Designing a minibinder for an ABM domain

The surface this binder covers is mostly the face of a beta sheet on its target, an ABM domain-containing protein from Actinomycetota. Aromatic and aliphatic side chains lie across the strands, along with some basic residues, and an acidic loop sits nearby.

Target sequence: MAFVCSATWTAKPGEEDTVRDALSHLSPAARQEPGNLYYQAYQSPEEPAVFRIFEVYTDKDAFTAHVSSEHFDQWGTSQAIPVLAERAHKTYETLDF

Starting binder, 63 residues: SQVLVVVYDDNELNLSPEEIMMEIRELSYVFVDAVKEGKLNPKVRRAFYVVFHDLIEQLEKLL

Computed backbone of the complex, before any changes:
């Protein structure tokens, strides 16, 4: 079983570099989390304000640890999130019978 | 349906078929890079398939 997050962070006009910078620090820190299996941020070439993050964790508790982490607070909550026009995500659990 | 946990986000994204196809294309590039980097263990591969499946289902609802 894995816990999956597909997130969309849409920057306010002129804040794309602020969001990109935040993700440049958040990404390697997220990959060091013991419960993180995969973490990839990417930017739409057609819509430069739109950033997406594909994230995979061992379980929901590992995802909760990610969003509660000091690096998420520093780069996500304190830097990227305040300059977003829109923020959304979907979560999924894989069924590995 | 999705659970939104953020204060400033819309609970529903009304994507056009063209926007959904762009998201599928972009995620496919991420998938290919994961293959090239040797990062596609069975759990990560399954995670990609779940997200791709959801995007295709969203597209089908608009056809």

At the outset, the binder's second helix rests on target residues including V4, Y38, F54 and Y92. Its first helix reaches the target's Y42 and R52 and the loop bearing E46 and E47, while its first strand touches target R87. Every statement about binding comes from a predicted rating of the interface, and structures and outcomes alike are computed, not measured. Each mutant is made from, and compared with, the best binder so far, called the incumbent.

1. R46I+F48I is predicted to bind far worse. Both positions are in the binder's second helix, where R46 lies against target T94 and F48 against target Y38 and F54. The mutant cannot be placed reliably, so its contacts are unknown. Isoleucine is hydrophobic but lacks the broad ring that may suit those aromatic neighbours, although either mutation could be responsible.

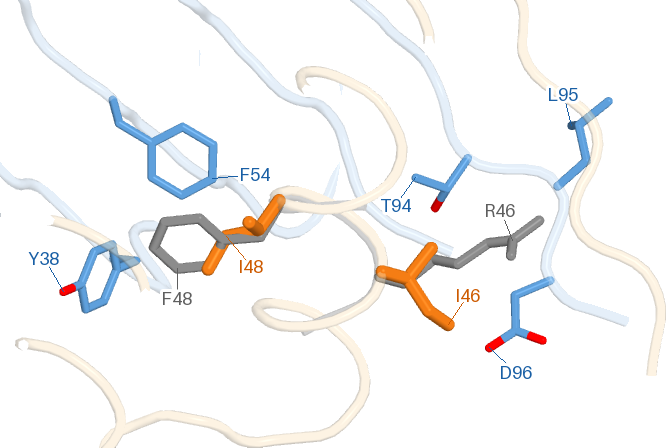
R46I+F48I near target Y38, F54 and T94, with old side chains in gray, new ones in orange and target residues in blue. Throughout, dashed lines are the polar contacts of just the one model drawn; the text goes by what most predictions agree on, which may be fewer bonds.

2. L27W+V51W ranks far lower than the incumbent. Binder L27, in the first helix, and V51, in the second, both meet target F54, and V51 also touches target S6 and Y92. No dependable arrangement emerges for the mutant. A plausible reading is that the added bulk of tryptophan keeps the helices from settling onto the sheet.

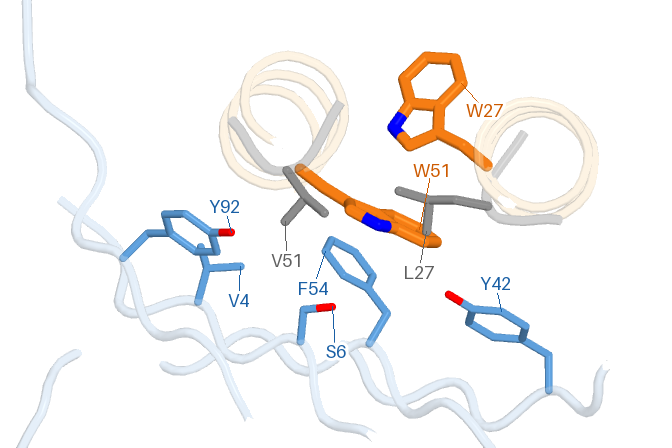
L27W+V51W with target V4, S6, Y42, F54 and Y92.

3. With D10Q+V50W, the modelled interface deteriorates. The binder's strand residue D10 has no steady partner, and glutamine only grazes target R87, A88 and H89. In the second helix, V50 sits against target Y92, whereas tryptophan merely brushes Y92 and T94. Binder R46 also loses target T94, and new contacts from binder V6, V7 and K43 do not compensate. A larger side chain need not pack more closely.

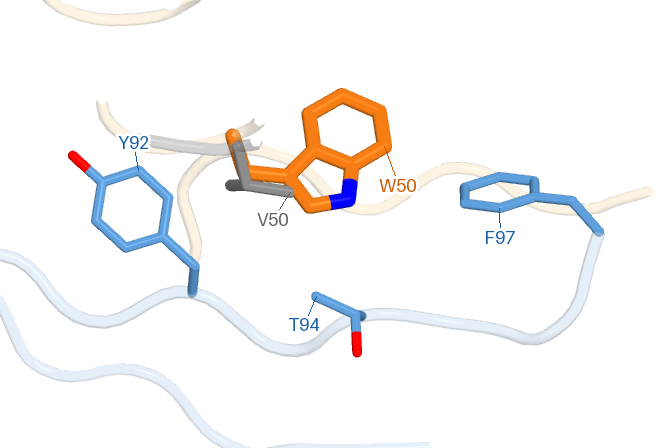
V50W beside target Y92, T94 and F97.

4. V6Q+L13H is predicted to be harmless, with no gain, so the incumbent stays. On the binder's strand, glutamine skims target T91, Y92 and E93, where valine has no lasting contact. In the following loop, histidine gives up leucine's packing against target A88, while binder D9 gains contact with target K90. These small changes may cancel.

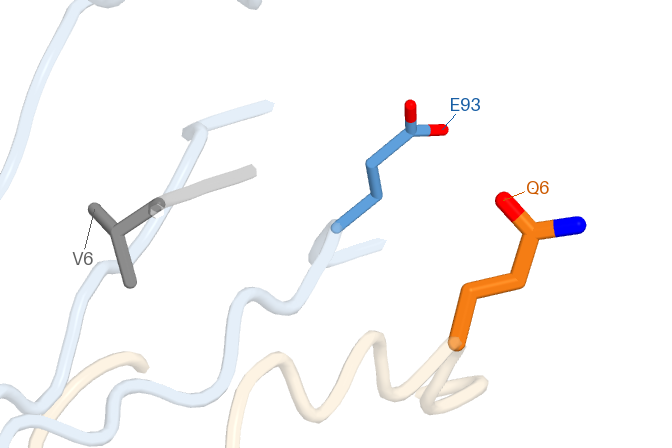
V6Q near target E93, with the old binder superimposed on the new pose.

5. V6Y+F48K is predicted to diminish binding greatly. Binder V6 has no regular contact to lose, but F48 nestles against target Y38 and F54. Putting charged lysine among those rings seems the likelier problem, though the mutant's position is too uncertain to show it and the tyrosine may contribute.

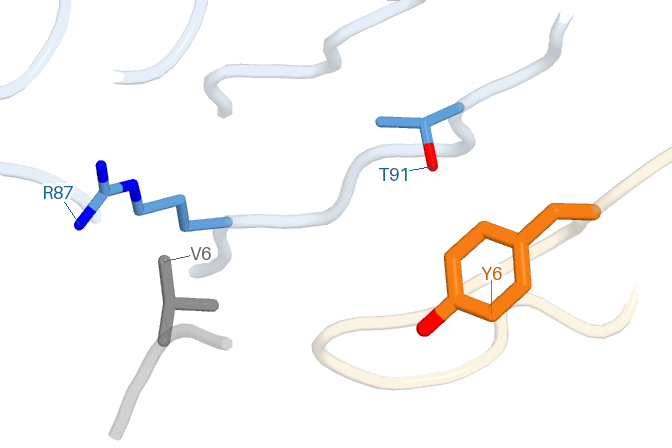
V6Y near target R87 and T91, with the mutant superimposed on the earlier design's pose.

6. V30Y+D54M ranks much lower. In the binder's first helix, V30 fits against target Q40 and Y42; in the second, D54 forms a salt bridge with target K90 and a hydrogen bond with target Y92. The mutant has no trustworthy placement. Methionine cannot reproduce aspartate's polar bonds, and tyrosine may be too large for valine's site.

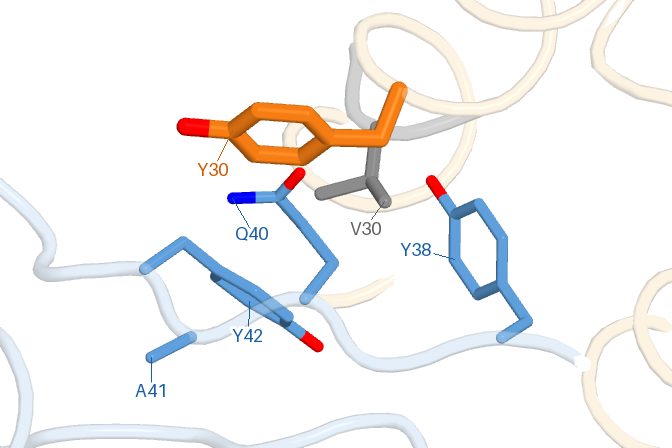
V30Y among target Y38, Q40, A41 and Y42.

7. R25I+K39A ranks about level with the incumbent and is not kept. Isoleucine removes the salt bridge from the binder's first helix to target E46, while alanine in the binder's loop still touches target Y38, as lysine does. Binder E26 loses both its salt bridge to target R52 and its unfavorable closeness to target E46, so some relief may offset the losses.

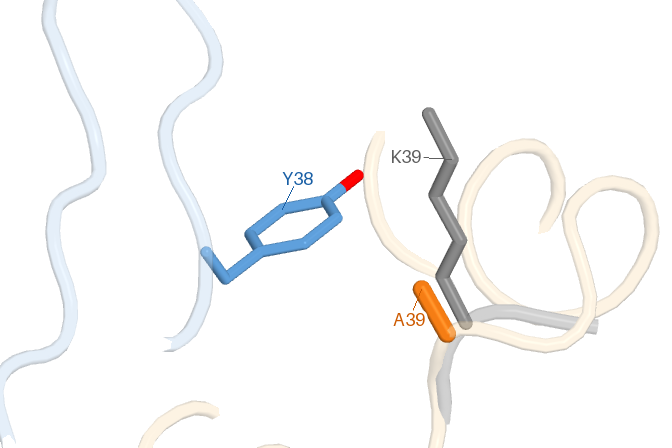
K39A next to target Y38.

8. Y8E+M22Q is predicted to bind better and becomes the incumbent. Binder Y8 has no stable contact, but E8 makes a backbone hydrogen bond with target T91, as paired beta strands do. Glutamine keeps methionine's contact from the first helix to target E46. Binder N11 gains target A88, while binder R25 and E26 lose their attraction and repulsion, respectively, with E46. Strand pairing may explain the gain, in which case glutamate's side chain helps indirectly at most.

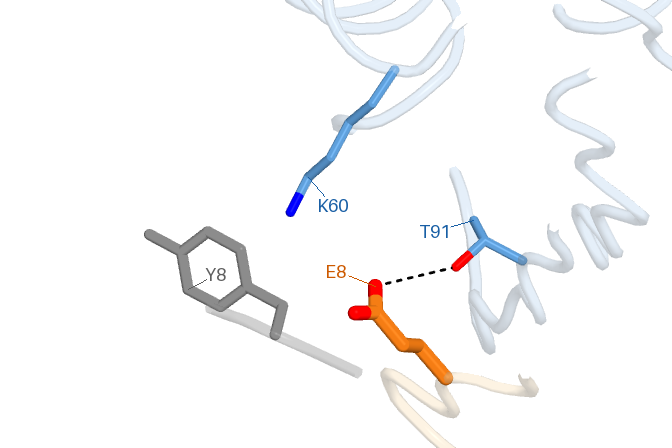
Y8E near target K60 and T91, with the old binder superimposed on the new pose.

9. D9F+F48S is predicted to be very harmful. On the binder's strand, phenylalanine still touches target K90 but cannot keep the salt bridge that D9 now makes there. In the second helix, serine loses target Y38 and hardly reaches target F54, probably leaving a gap where the ring of F48 fits.

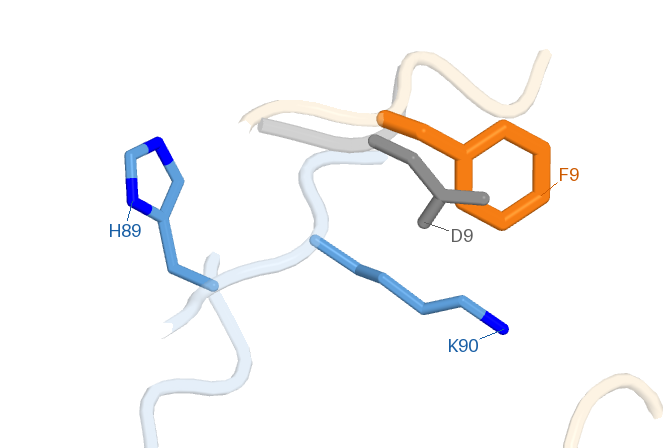
D9F beside target H89 and K90.

10. The modelled interface deteriorates with L27W+R46E. Binder W27 keeps leucine's contact with target F54, so tryptophan here does not by itself prevent a modelled complex. The new glutamate still touches target T94, but arginine's salt bridge to target D96 is gone. Reversing the charge near an aspartate is a reasonable suspect, though the tryptophan may share the cost.

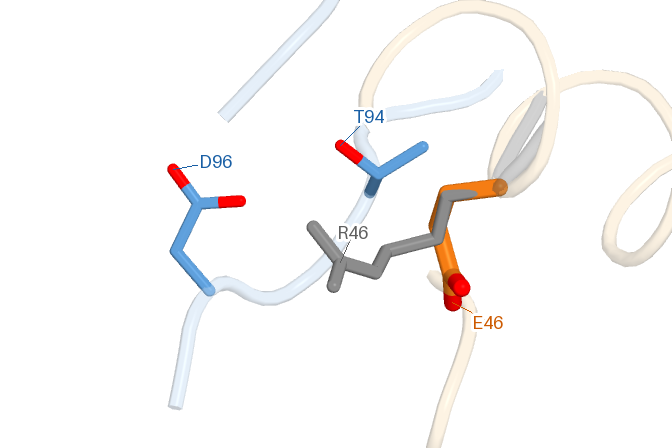
R46E with target T94 and D96.

11. L4Y+D10E is predicted to boost binding, and both strand mutations are carried forward. Binder L4 leans on target L95, whereas tyrosine meets target Y92. Glutamate retains aspartate's packing against target H89 and adds a backbone hydrogen bond to it. The aromatic contact, the extended strand pairing or both could account for the improvement.

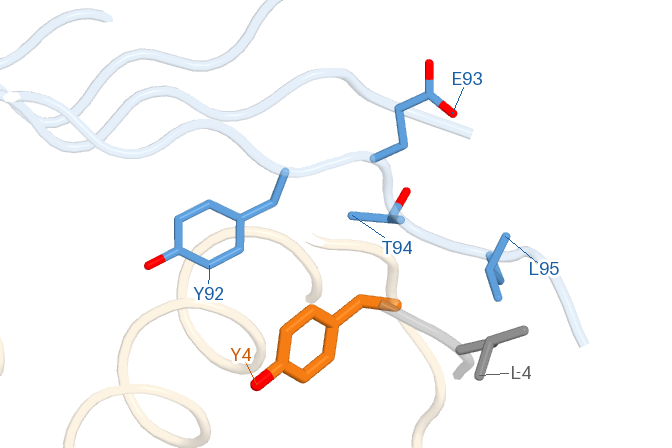
L4Y alongside target Y92, E93, T94 and L95.

12. D9E+E23Q leaves predicted binding essentially unchanged, and the incumbent stands. The longer acid at binder position 9 preserves the salt bridge to target K90. In the first helix, glutamine stays against target R52 without glutamate's salt bridge, and binder E8 loses a hydrogen bond to target H89. Neither lost bond appears essential here.

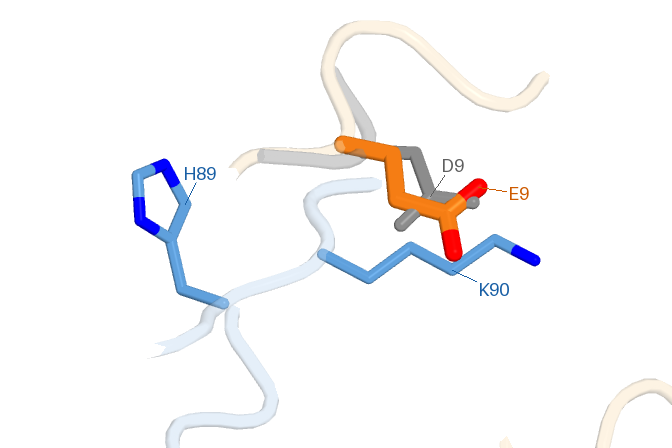
D9E near target H89 and K90.

13. V3Y+F48V is predicted to bind worse. Near the binder's N terminus, tyrosine preserves valine's backbone hydrogen bond to target L95. Binder V48 still reaches target F54 but not Y38, which also loses its contact with binder K39. Valine seems too small to span the aromatic patch as phenylalanine does, although its effect is not isolated.

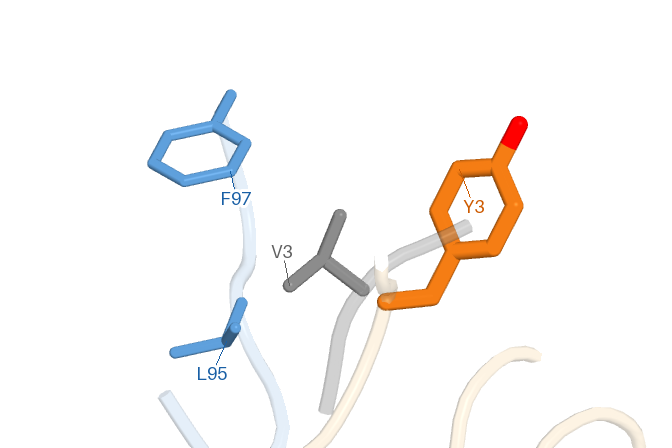
V3Y beside target L95 and F97.

14. V3P+Q22K ranks higher and takes over as incumbent. Proline keeps the binder's backbone hydrogen bond to target L95; it has no amide hydrogen, but its carbonyl can still accept a bond. Lysine keeps glutamine's packing on target E46 and adds salt bridges to E46 and E47. Binder R25 regains its bridge to E46, though binder E26 again approaches that like charge. Better charge matching with the acidic loop is a likely explanation, and proline's rigidity may also help.

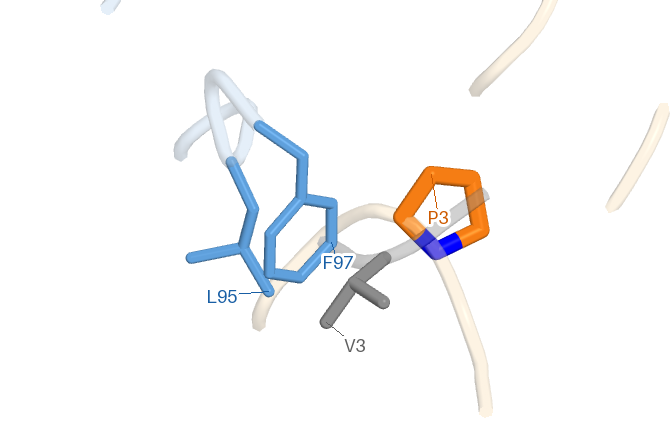
V3P beside target L95 and F97.

15. With E26L+F48K, the modelled interface deteriorates sharply. Leucine in the binder's first helix lies against target Y42 and S44 but forfeits glutamate's hydrogen bond to S44. Binder K48 loses target Y38 and scarcely meets F54. Binder K39 also leaves Y38, and binder K22 and R25 lose contacts with target E46. Both mutants containing F48K fare very poorly, which suggests that the aromatic patch resists a charge.

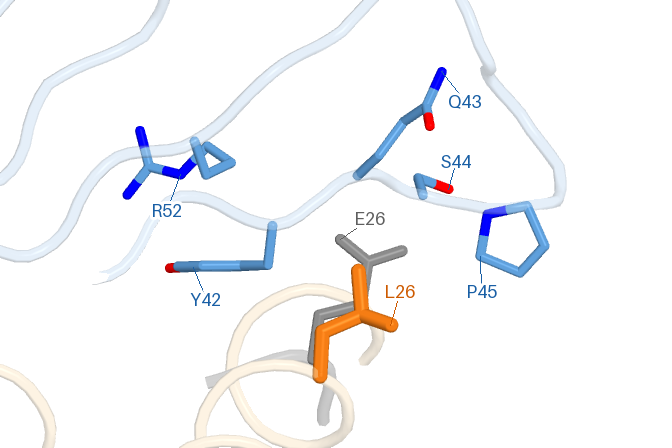
E26L with target Y42, Q43, S44, P45 and R52.

16. V5R+L13R is predicted to be helpful and is adopted. On the binder's strand, arginine keeps the backbone hydrogen bond to target E93 and trades valine's packing against target L95 for a salt bridge with E93. In the loop, R13 retains target A88, loses target T8 and comes near the like charge of target R52. The new salt bridge is the more obvious benefit, but neither mutation is tested alone.

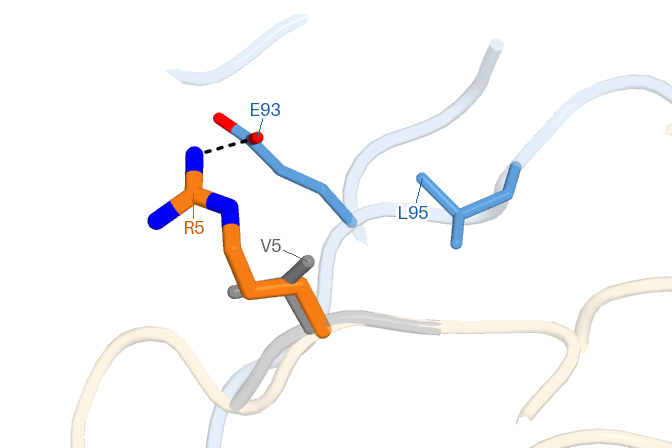
V5R next to target E93 and L95.

17. D9G+E10F makes no appreciable difference to the ranking and is set aside. Glycine removes the binder strand's salt bridge to target K90, but binder E12 forms one instead, which may cushion the loss. Phenylalanine keeps the backbone bond to target H89, drops glutamate's additional hydrogen bond and rests against target R87 and H89. Binder R13 exchanges target A88 for a salt bridge to target E86.

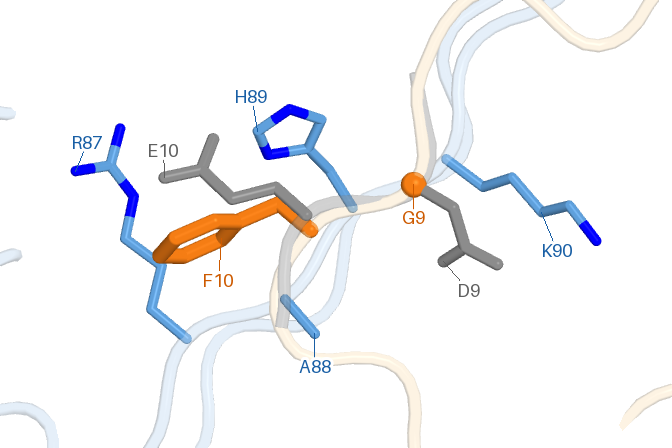
D9G+E10F along target R87, A88, H89 and K90.

18. D9H+A47W is predicted to bind much worse. Histidine touches target K90 without aspartate's salt bridge. In the binder's second helix, A47 fits against target V4, F54 and V56; tryptophan loses F54 and spreads onto target A2, L37 and Y38. Meanwhile binder L27 leaves F54, and binder A34 and K39 leave Y38. The large ring probably props neighbouring parts of the binder away from the sheet.

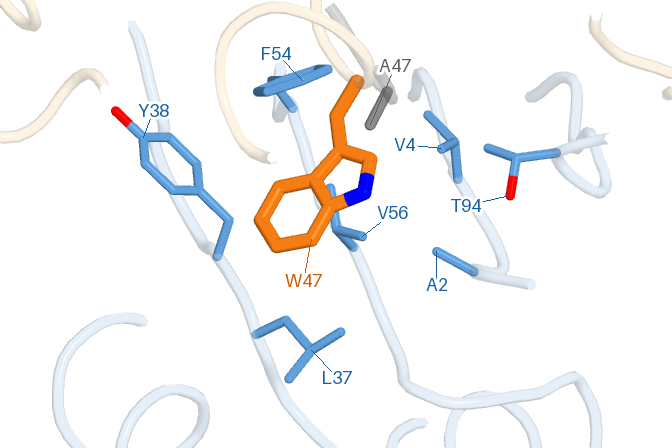
A47W amid target A2, V4, L37, Y38, F54 and V56.

19. Q2K+E12G is predicted to be neutral, leaving the incumbent in place. Both positions are in binder loops. Glutamine only grazes target L95, and lysine does little more at L95 and F97, while position 12 has no consistent partner in either form. Binder R46 loses its salt bridge to target D96 without evident cost, for reasons the contacts do not reveal.

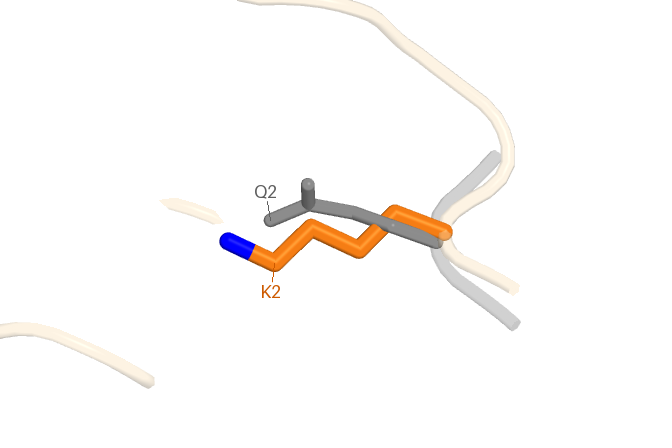
Q2K, with no target residue near enough to be drawn.

The best design overall is mutant 16, which ranks far higher than the start. It carries V3P+L4Y+V5R+Y8E+D10E+L13R+M22K, with position 22 having passed through glutamine.

Final sequence: SQPYRVVEDENERNLSPEEIMKEIRELSYVFVDAVKEGKLNPKVRRAFYVVFHDLIEQLEKLL

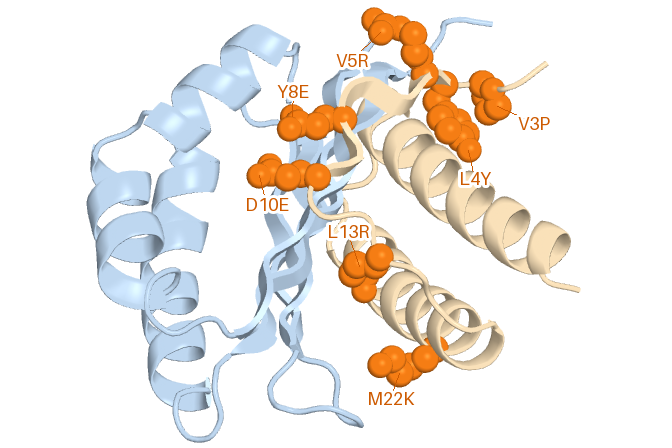
The final complex, with the target in pale blue, the binder in pale orange and side chains that differ from the start as orange spheres.

Against this target, the predictions favor a closely fitted hydrophobic core: phenylalanine at binder position 48 against target Y38 and F54, a small residue at 47, and moderate aliphatic side chains at 27, 30, 50 and 51. They also favor a binder strand whose backbone pairs with target H89, T91, E93 and L95, through binder positions 10, 8, 7, 5 and 3, with tyrosine at 4 meeting target Y92.

Around that core, the favored design matches charges. Basic residues at binder positions 22 and 25 face the target's acidic loop, arginines at 5 and 46 face target E93 and D96, and acids at 9 and 54 face target K90. Several individual salt bridges appear dispensable, whereas every mutant that replaces F48 or enlarges a core side chain ranks lower. Because the mutations come in pairs, these assignments remain inferences, but the predictions argue against smaller or charged residues at binder position 48, bulky rings at 30, 47, 50 or 51, and possibly tryptophan at 27 or an acid at 46.